The target is large ribosomal subunit protein bL9 from Shewanella piezotolerans: MNVILLDKIANLGNLGDQVSVKAGYARNFLLPQGKAVVANAANTEVFEARRAELEAKLAEELAAASARAEKITALEAVVIASKAGDEGKLFGSIGNRDVADAVTAAGVELAKSEVRLPLGALRNTGDFEVEVQLHTEVKAIVKLSVVAED

The starting binder is a 126-residue nanobody (VHH): EVQLVESGGGLVQPGGSLRLSCAASGRIRSIYMMAWYRQAPGKGRELVAGIIGNTFTGYADSVKGRFTISRDNAKNTLYLQMNSLRPEDTAVYYCVADILLPDDDDDDDDDDNDYWGQGTLVTVSS

Modelled complex:
């Protein structure tokens, strides 16, 4: 029996794959649980209509993330002022939320979950390039300037 | 023995709404897919909307945003809510379903296990 997979199934295939399986496996497991459909003309048309919609949505999400990346790249250095002691050491630190809030205040929406600080919070004044992950396939660099206040 | 019976067709003005129903009756083990097709005079039959299982829906581009397909498993009934109807929607609307009967053998080569209704006429005209 030929079926179209409606989900990823281990050792069988991915969403949209057309695979041959034993009829008993399809009729007693795949079909009743909505994991596949018989690969006939009607079912193929329904699947392809939905697939085109899902692909368009994915492309829209990628385009929106890419546009946001371009805006972040076009920003001048985002300035964060923080209290610092001798030699530019901050009394506190600059974390993911602080970076996200500063970029958002500069006019480009950014969530703290999108900020990457692999070495942890920033503890000194200076100029930093902070990576942000806006989408699985989209990254950007925030130019950050941490300056002393008072 | 298994029958699909469409209802809810009729005459409606442009911009109006209709709700089509398709009731499946007979001895039914499972219904894997249900869909609406339509055929305008002098044209081929075309997919309008389908639902695989309970939630996997697909729509023709010409009806997206205007039509909504849904299914009531307790009644074995398929619905099509048609809003913002246009003269181009005038057609005979057919219900189709992939139905597993209680007595069906496990046959590897049964590729066309679908049932069709007789159709219900929808006319969109002022």
């Amino acid at each position: 029996m030929n079926v179209i997979l409606l989900d990823k199934i281990a050792n069988l295939g991915n969403l949209g794959d057309q695979v041959s399986v034993k009829a008993g496996y399809a009729r007693n497991f795949l079909l009743p649980q909505g994991k596949a459909v018989v690969a006939n003309a009607a079912n193929t048309e329904v699947f392809e209509a939905r697939r085109a919609e899902l692909e368009a949505k994915l492309a829209e999400e990628l385009a929106a993330a890419s546009a946001r990346a371009e805006k972040i790249t076009a920003l001048e250095a985002v300035v964060i002022a923080s209290k610092a002691g001798d030699e530019g050491k901050l009394f506190g630190s600059i974390g993911n939320r602080d970076v996200a809030d500063a970029v958002t205040a500069a006019g480009v929406e950014l969530a703290k979950s999108e900020v990457r600080l692999p070495l942890g919070a920033l503890r000194n004044t200076g100029d930093f390039e902070v990576e942000v992950q806006l989408h699985t396939e989209v990254k950007a660099i925030v130019k950050l300037s941490v300056v002393a206040e008072d | 023995e298994v029958q699909l019976v469409e209802s809810g067709g009729g005459l409606v003005q442009p911009g109006g709404s209709l709700r089509l129903s398709c009731a499946a009756s007979g001895r039914i083990r499972s219904i894997y897919m249900m869909a609406w097709y339509r055929q305008a005079p002098g044209k081929g039959r075309e997919l309008v909307a389908g639902i695989i299982g309970n939630t996997f829906t697909g729509y023709a581009d010409s009806v997206k945003g205007r039509f909504t397909i849904s299914r009531d498993n307790a009644k074995n009934t398929l619905y099509l809510q048609m809003n913002s109807l246009r003269p181009e929607d005038t057609a005979v609307y057919y219900c189709v379903a992939d139905i597993l009967l209680p007595d069906d053998d496990d046959d590897d080569d049964d590729d066309d296990n679908d049932y069709w209704g007789q159709g219900t006429l929808v006319t969109v005209s002022s």

The site spans helical target residues from A23 to P32, a strand carrying V37 and V38, the loop residue N40 and a helical stretch from A42 to E53. The binder's CDR1 lies against target L31, P32 and N43, while CDR2 covers a largely nonpolar patch around target L6, V37, V46 and F47. The aspartate-rich CDR3 meets target R27, and framework residues Y37 and L47 reach the helix around target E45.

Both chains are numbered sequentially, without an antibody numbering scheme. All structures and binding outcomes are computed predictions, not measurements. Each mutant is built on and compared with the reference, the best design up to that point.

## Mutant 1: D98Y, D105Y, D111F

The predicted binding outlook for D98Y with D105Y and D111F is neutral. In the starting binder, D98 hydrogen-bonds to target N43, while the other two aspartates only graze the site. The mutant cannot be placed reliably on the target, so contacts cannot explain the result. The starting design remains the reference.

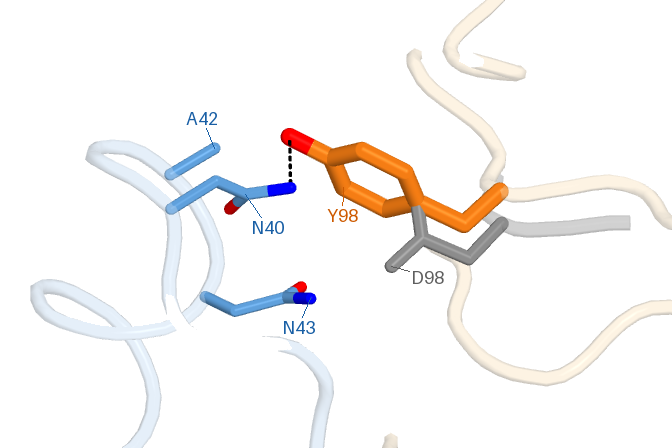
Binder D98Y is shown with target N40, A42 and N43, with the old side chain gray, the new one orange and target residues blue, as in all close-ups. These views use one predicted model apiece and draw its polar contacts as dashes; only those that persist from model to model count as bonds in the text.

## Mutant 2: F56M, L100Y, D112T

Combining F56M, L100Y and D112T likely leaves modelled complex formation unaffected. Binder M56 still lies against target L6 and F47 but no longer R50, Y100 rests on target R27 as leucine does, and T112 stays peripheral. The salt bridge to target R27 passes from binder D110 to D106, suggesting that these aspartates can stand in for one another. The reference is unchanged.

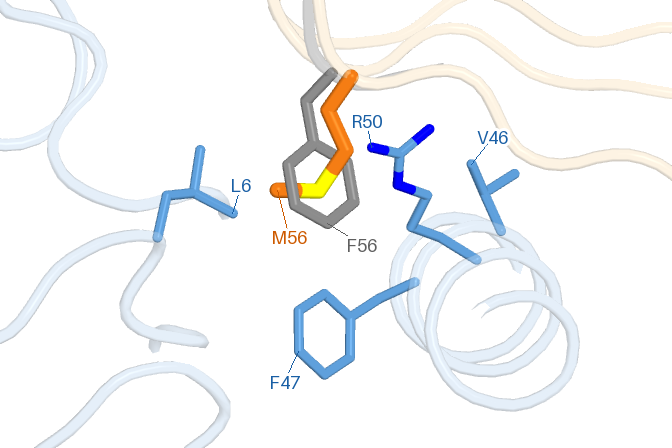
Binder F56M is shown with target L6, V46, F47 and R50.

## Mutant 3: D114L

If D114L is made in this binder, predicted binding goes up. The CDR3 aspartate has no persistent partner on the target, whereas leucine settles against target N40 and A42. A nonpolar side chain probably suits this spot because it can cover the alanine methyl group without the cost of stripping water from a charge. This mutant becomes the reference.

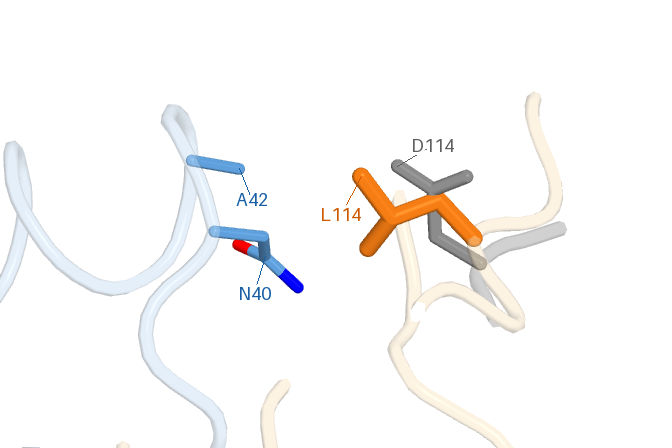
Binder D114L is shown with target N40 and A42.

## Mutant 4: Y32Q, N54G, T55S

The model suggests that Y32Q, N54G and T55S together leave affinity slightly higher than before. In CDR1, glutamine keeps the tyrosine's contact with target L31. Binder positions 54 and 55 in CDR2 make no lasting contact before or after, and binder F56 loses target L6. These contacts neither explain the small gain nor assign it to one substitution. All three are carried forward.

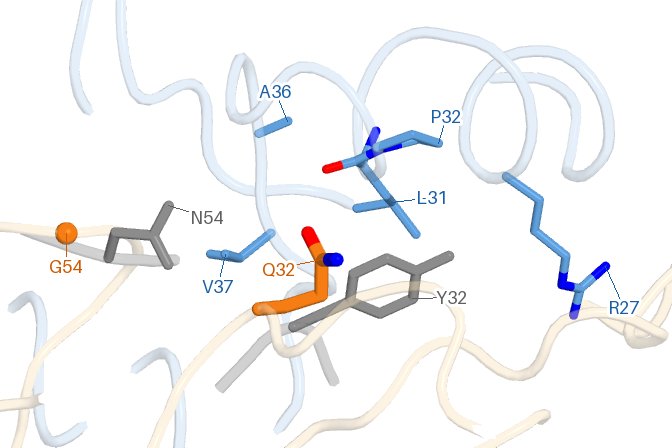
Binder Y32Q and N54G are shown with target R27, L31, P32, A36 and V37.

## Mutant 5: S30R, G53N

In the prediction, S30R with G53N appears to be neutral. Neither original residue engages the target consistently. Binder R30 now hydrogen-bonds to the backbone of target L31 and P32, and binder N53 to that of target G34, while binder I52 loses target V37. The new bonds may do little more than replace bonds to water. Neither substitution is kept.

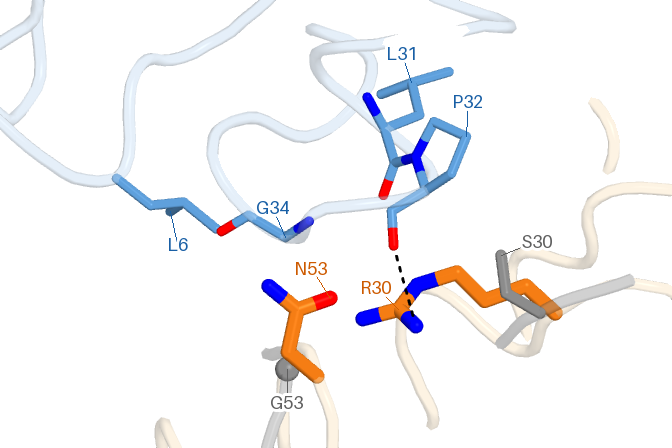
Binder S30R and G53N are shown with target L6, L31, P32 and G34.

## Mutant 6: M33T, D107W

For M33T with D107W, the computed binding outlook is neutral. Binder T33 trades methionine's packing against target A42 and N43 for a hydrogen bond to N43, and binder W107 bonds through its backbone to target R27. The pose shifts, separating binder I52 from target V37 and F47 and breaking the bond from binder D98 to target N43. Gains and losses seem to cancel, and the reference stands.

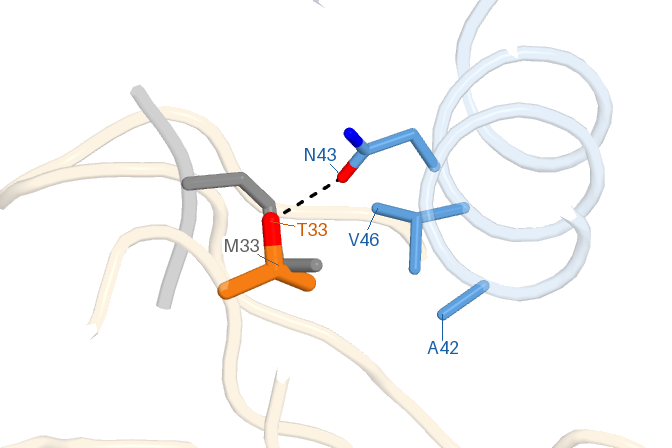
Binder M33T is shown with target A42, N43 and V46.

## Mutant 7: S30R

S30R alone likely disfavors complex formation in the model. Unlike serine, the arginine leans on target P32, but it lacks the backbone hydrogen bonds seen alongside G53N. Contacts are gained elsewhere too, so they do not explain the decline. One possibility is that confining a long, charged side chain costs more than the packing returns. Binder S30 is retained.

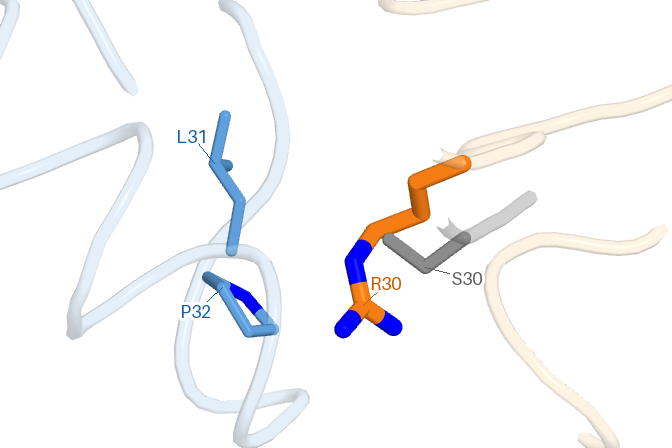
Binder S30R is shown with target L31 and P32.

## Mutant 8: F56G, D111A

When F56G and D111A are made together, predicted binding rises. Glycine removes the ring that lies against target F47 and R50, and alanine removes a salt bridge to target R27. In exchange, binder I52 gains packing against target N43 and R50, and binder D98 against target N43. Removing the ring may let CDR2 sit closer, although neither substitution is tested alone. Both enter the reference.

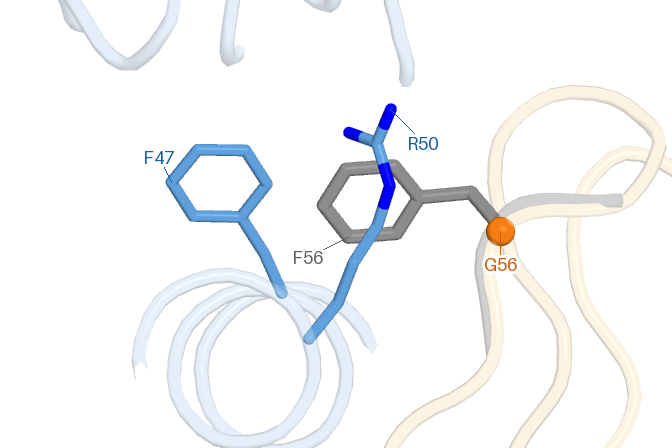
Binder F56G is shown with target F47 and R50.

## Mutant 9: I52W

The model suggests that I52W leaves affinity far lower than before. This CDR2 isoleucine nestles among target V37, N43, V46, F47 and R50. Tryptophan keeps most of these partners, reaches target L6 and hydrogen-bonds to target N43, but loses R50. Packing also disappears between binder M33 and target V46, and between binder Y37 and target E45, suggesting that the bulky ring pries its neighbors off the helix. I52 stays.

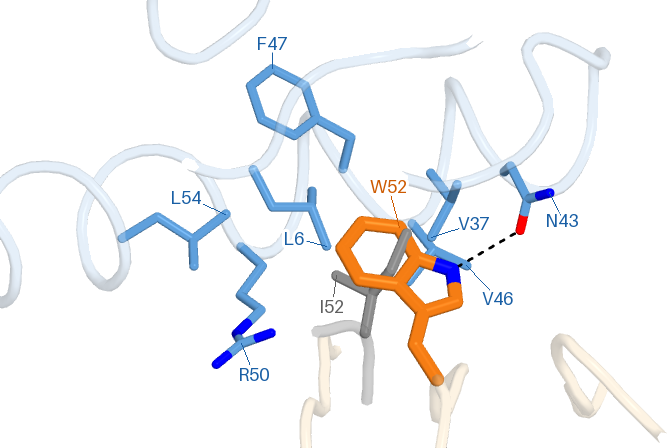
Binder I52W is shown with target L6, V37, N43, V46, F47, R50 and L54.

## Mutant 10: Q32R, A111D

Q32R with A111D appears to compromise predicted binding. Binder R32 exchanges packing against target L31 for P32 and V37, and hydrogen-bonds to the target backbone at L31 and P32. Binder D111 finds no stable partner, and target R27 loses its links to binder R29 and D104 while pairing with other aspartates. The cost cannot be assigned to either substitution, and both are dropped.

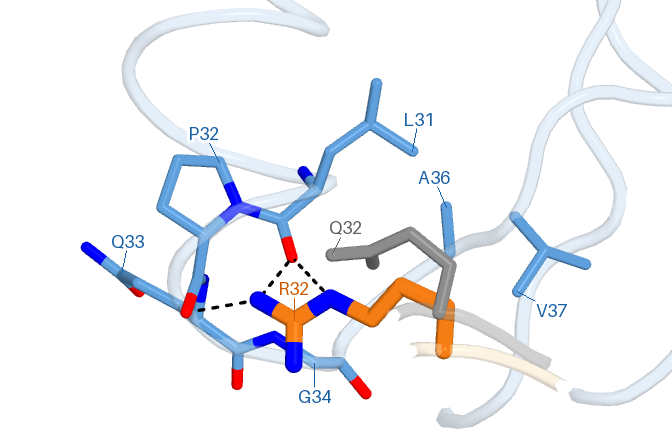
Binder Q32R is shown with target L31, P32, Q33, G34, A36 and V37.

## Mutant 11: Q32Y

The predicted binding outlook for Q32Y is negative. The restored tyrosine touches target V37 and V38 as well as L31, yet binder I52 loses its packing against target R50, and binder D98 against target N43. The larger side chain may gain local contact at the expense of the overall fit. This isolated reversal supports glutamine over tyrosine in the current background, and Q32 is kept.

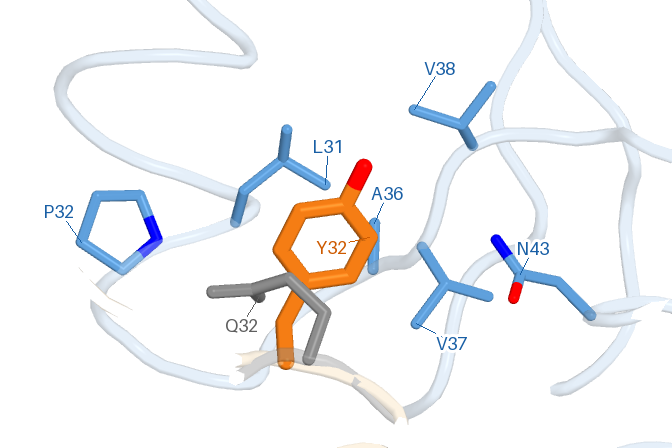
Binder Q32Y is shown with target L31, P32, A36, V37, V38 and N43.

## Mutant 12: R29V, Q32V, D109W

The combination of R29V, Q32V and D109W likely disfavors modelled complex formation. Binder V29 loses arginine's hydrogen bond to the backbone of target R27, and binder V32 contacts target V37 instead of L31. Binder W109 spreads over target M1, R27 and L31 but gives up aspartate's bond to the M1 backbone. The added nonpolar surface apparently fails to repay the lost interactions, and the reference holds.

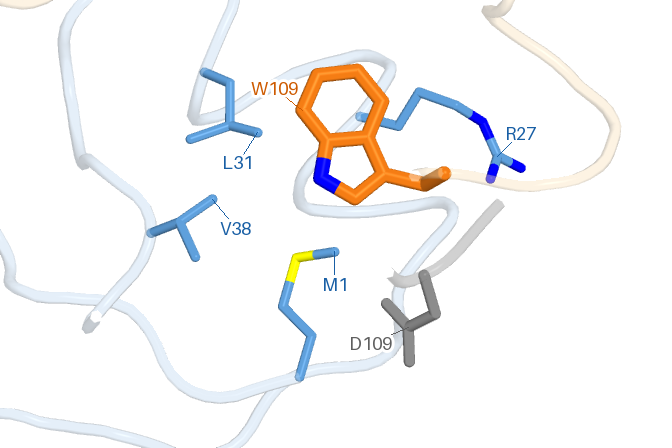
Binder D109W is shown with target M1, R27, L31 and V38, with the old binder superimposed on the new pose.

## Mutant 13: T57N, G58D, D98S

If T57N, G58D and D98S are introduced, expected binding goes down. Binder positions 57 and 58 at most skim the helix around target R50, before and after. Binder S98 preserves the hydrogen bond to target N43 but not the packing, and binder I52 loses target R50. Looser packing along this helix is a plausible cause, though no substitution is isolated. None is adopted.

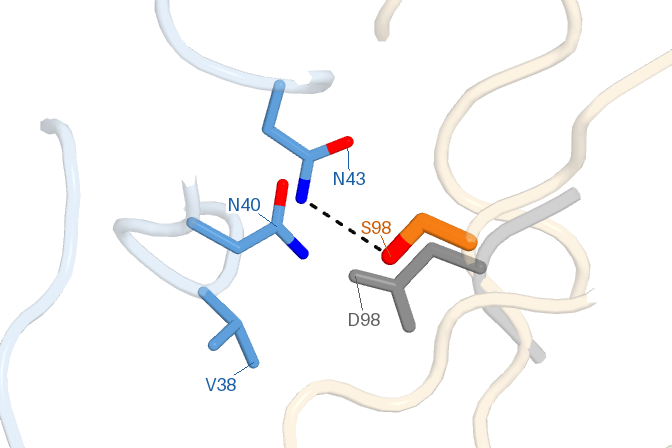
Binder D98S is shown with target V38, N40 and N43.

## Mutant 14: I52E

The model indicates that I52E leaves affinity far below that of the reference. No reliable bound arrangement emerges, so the glutamate's contacts are unknown. Burying a carboxylate where isoleucine meets target V37, V46 and F47 would probably be costly. Together with I52W, this suggests that both size and nonpolar character matter at binder position 52, which remains isoleucine.

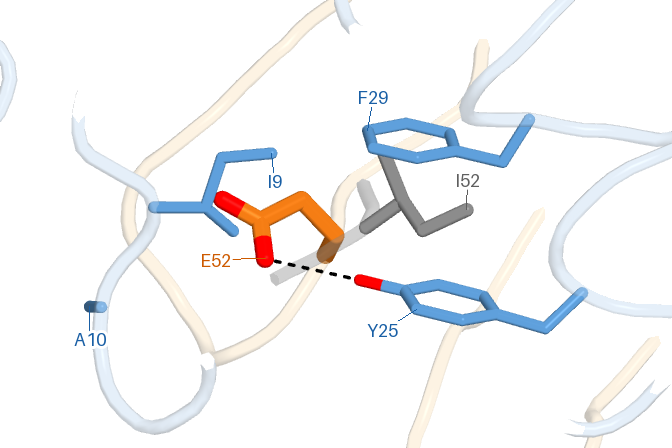
Binder I52E is shown with target I9, A10, Y25 and F29, with the old binder superimposed on the new pose.

## Mutant 15: A111N

As computed, A111N appears to be neutral. Alanine only brushes target V38 and N40, whereas asparagine rests against V38 and bonds to N40 through its own backbone. The salt bridge from binder D104 to target R27 is lost, which may offset these gains. The reference keeps A111.

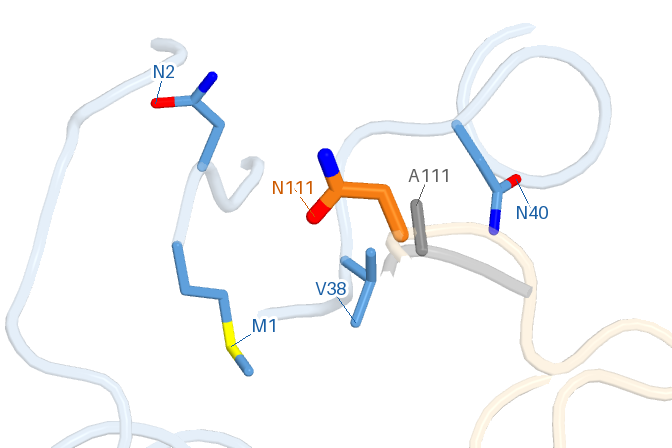
Binder A111N is shown with target M1, N2, V38 and N40.

## Mutant 16: Y59A, D106E

The modelled binding outlook for Y59A with D106E is neutral. Binder position 59 stays at the fringe near target A49. Binder E106 loses aspartate's hydrogen bond to target N28, while binder T57 gains one to target E53. Neither the tyrosine ring nor the N28 bond seems essential, and the reference is unchanged.

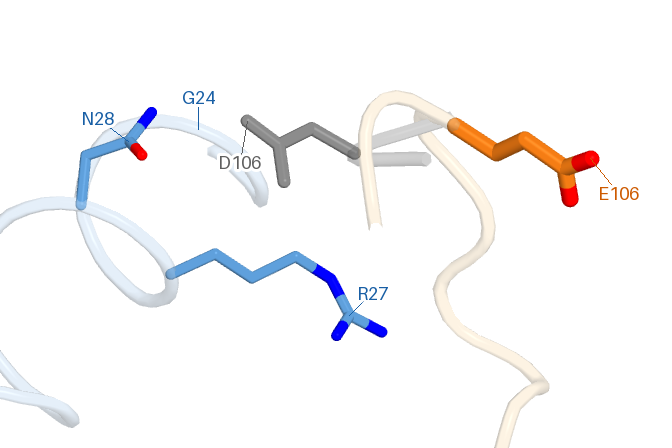
Binder D106E is shown with target G24, R27 and N28.

## Mutant 17: S30R, T57I, A111D

Together, S30R, T57I and A111D likely leave predicted complex formation unaffected. Binder R30 again lies against target P32, while binder I57 stays marginal and D111 makes no lasting contact. Binder Q32 swaps its packing for hydrogen bonds to the backbone of target L31 and A36. The contacts do not clearly show why S30R is tolerated here but unfavorable alone in an earlier background. The mutant is set aside.

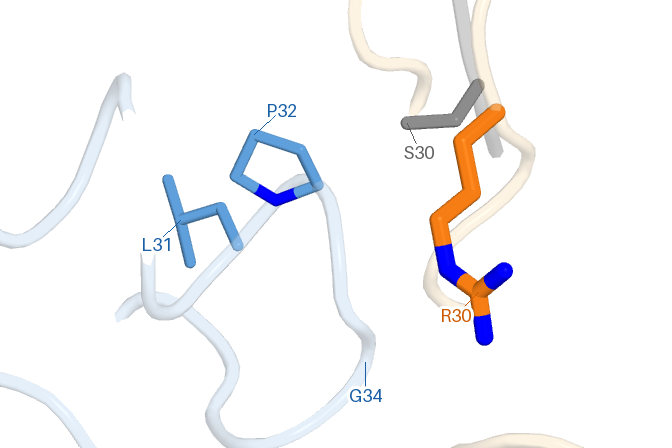
Binder S30R is shown with target L31, P32 and G34.

## Mutant 18: D98S, D105Y, L114M

When D98S, D105Y and L114M are combined, predicted binding falls. Binder M114 keeps target A42 but loses N40, and binder S98 again bonds to target N43 without packing against it. Binder Y105 adds a backbone hydrogen bond to target R27, which loses its salt bridge with binder D104. Thinner packing around target N40 and N43 may be responsible, and the reference is retained.

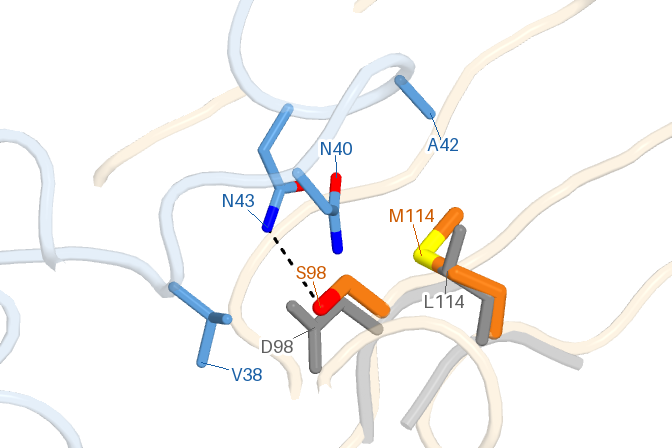
Binder L114M and D98S are shown with target V38, N40, A42 and N43.

## The resulting design and the target's preferences

The best design carries Y32Q, N54G, T55S, F56G, D111A and D114L: EVQLVESGGGLVQPGGSLRLSCAASGRIRSIQMMAWYRQAPGKGRELVAGIIGGSGTGYADSVKGRFTISRDNAKNTLYLQMNSLRPEDTAVYYCVADILLPDDDDDDDDADNLYWGQGTLVTVSS

It is predicted to bind far better than the starting nanobody, with moderate confidence in the modelled interface.

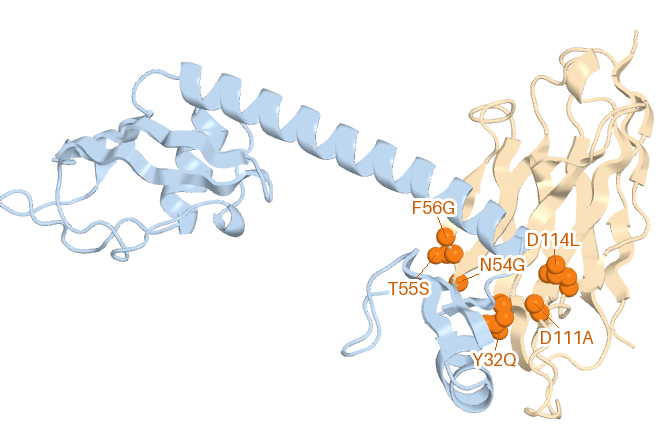
The whole final complex is shown with the target pale blue, the binder pale orange and side chains that differ from the start as orange spheres.

The predictions favor close packing along the target from V37 to R50. Binder position 52 is the most sensitive one tested and prefers a medium-sized aliphatic side chain, with isoleucine far ahead of tryptophan or glutamate. Leucine at binder position 114, covering target N40 and A42, gives the only gain traced to a single substitution. Binder M33, Y37 and L47 line the same helix, although the two framework residues are untested.

Among the binder's polar residues, glutamine is favored over tyrosine at position 32, beside target L31. Aspartate seems preferable at position 98, against target N43, though serine is tested only in combinations. Binder R29, D104, D106 and D109 add polar links to target R27, N28 and M1, but such links shift readily between mutants.

The predictions argue against bulk or negative charge at binder position 52, against arginine alone at position 30, and against treating extra contacts as proof of improvement. They favor side chains that fit their own patch of the target while leaving neighboring contacts in place.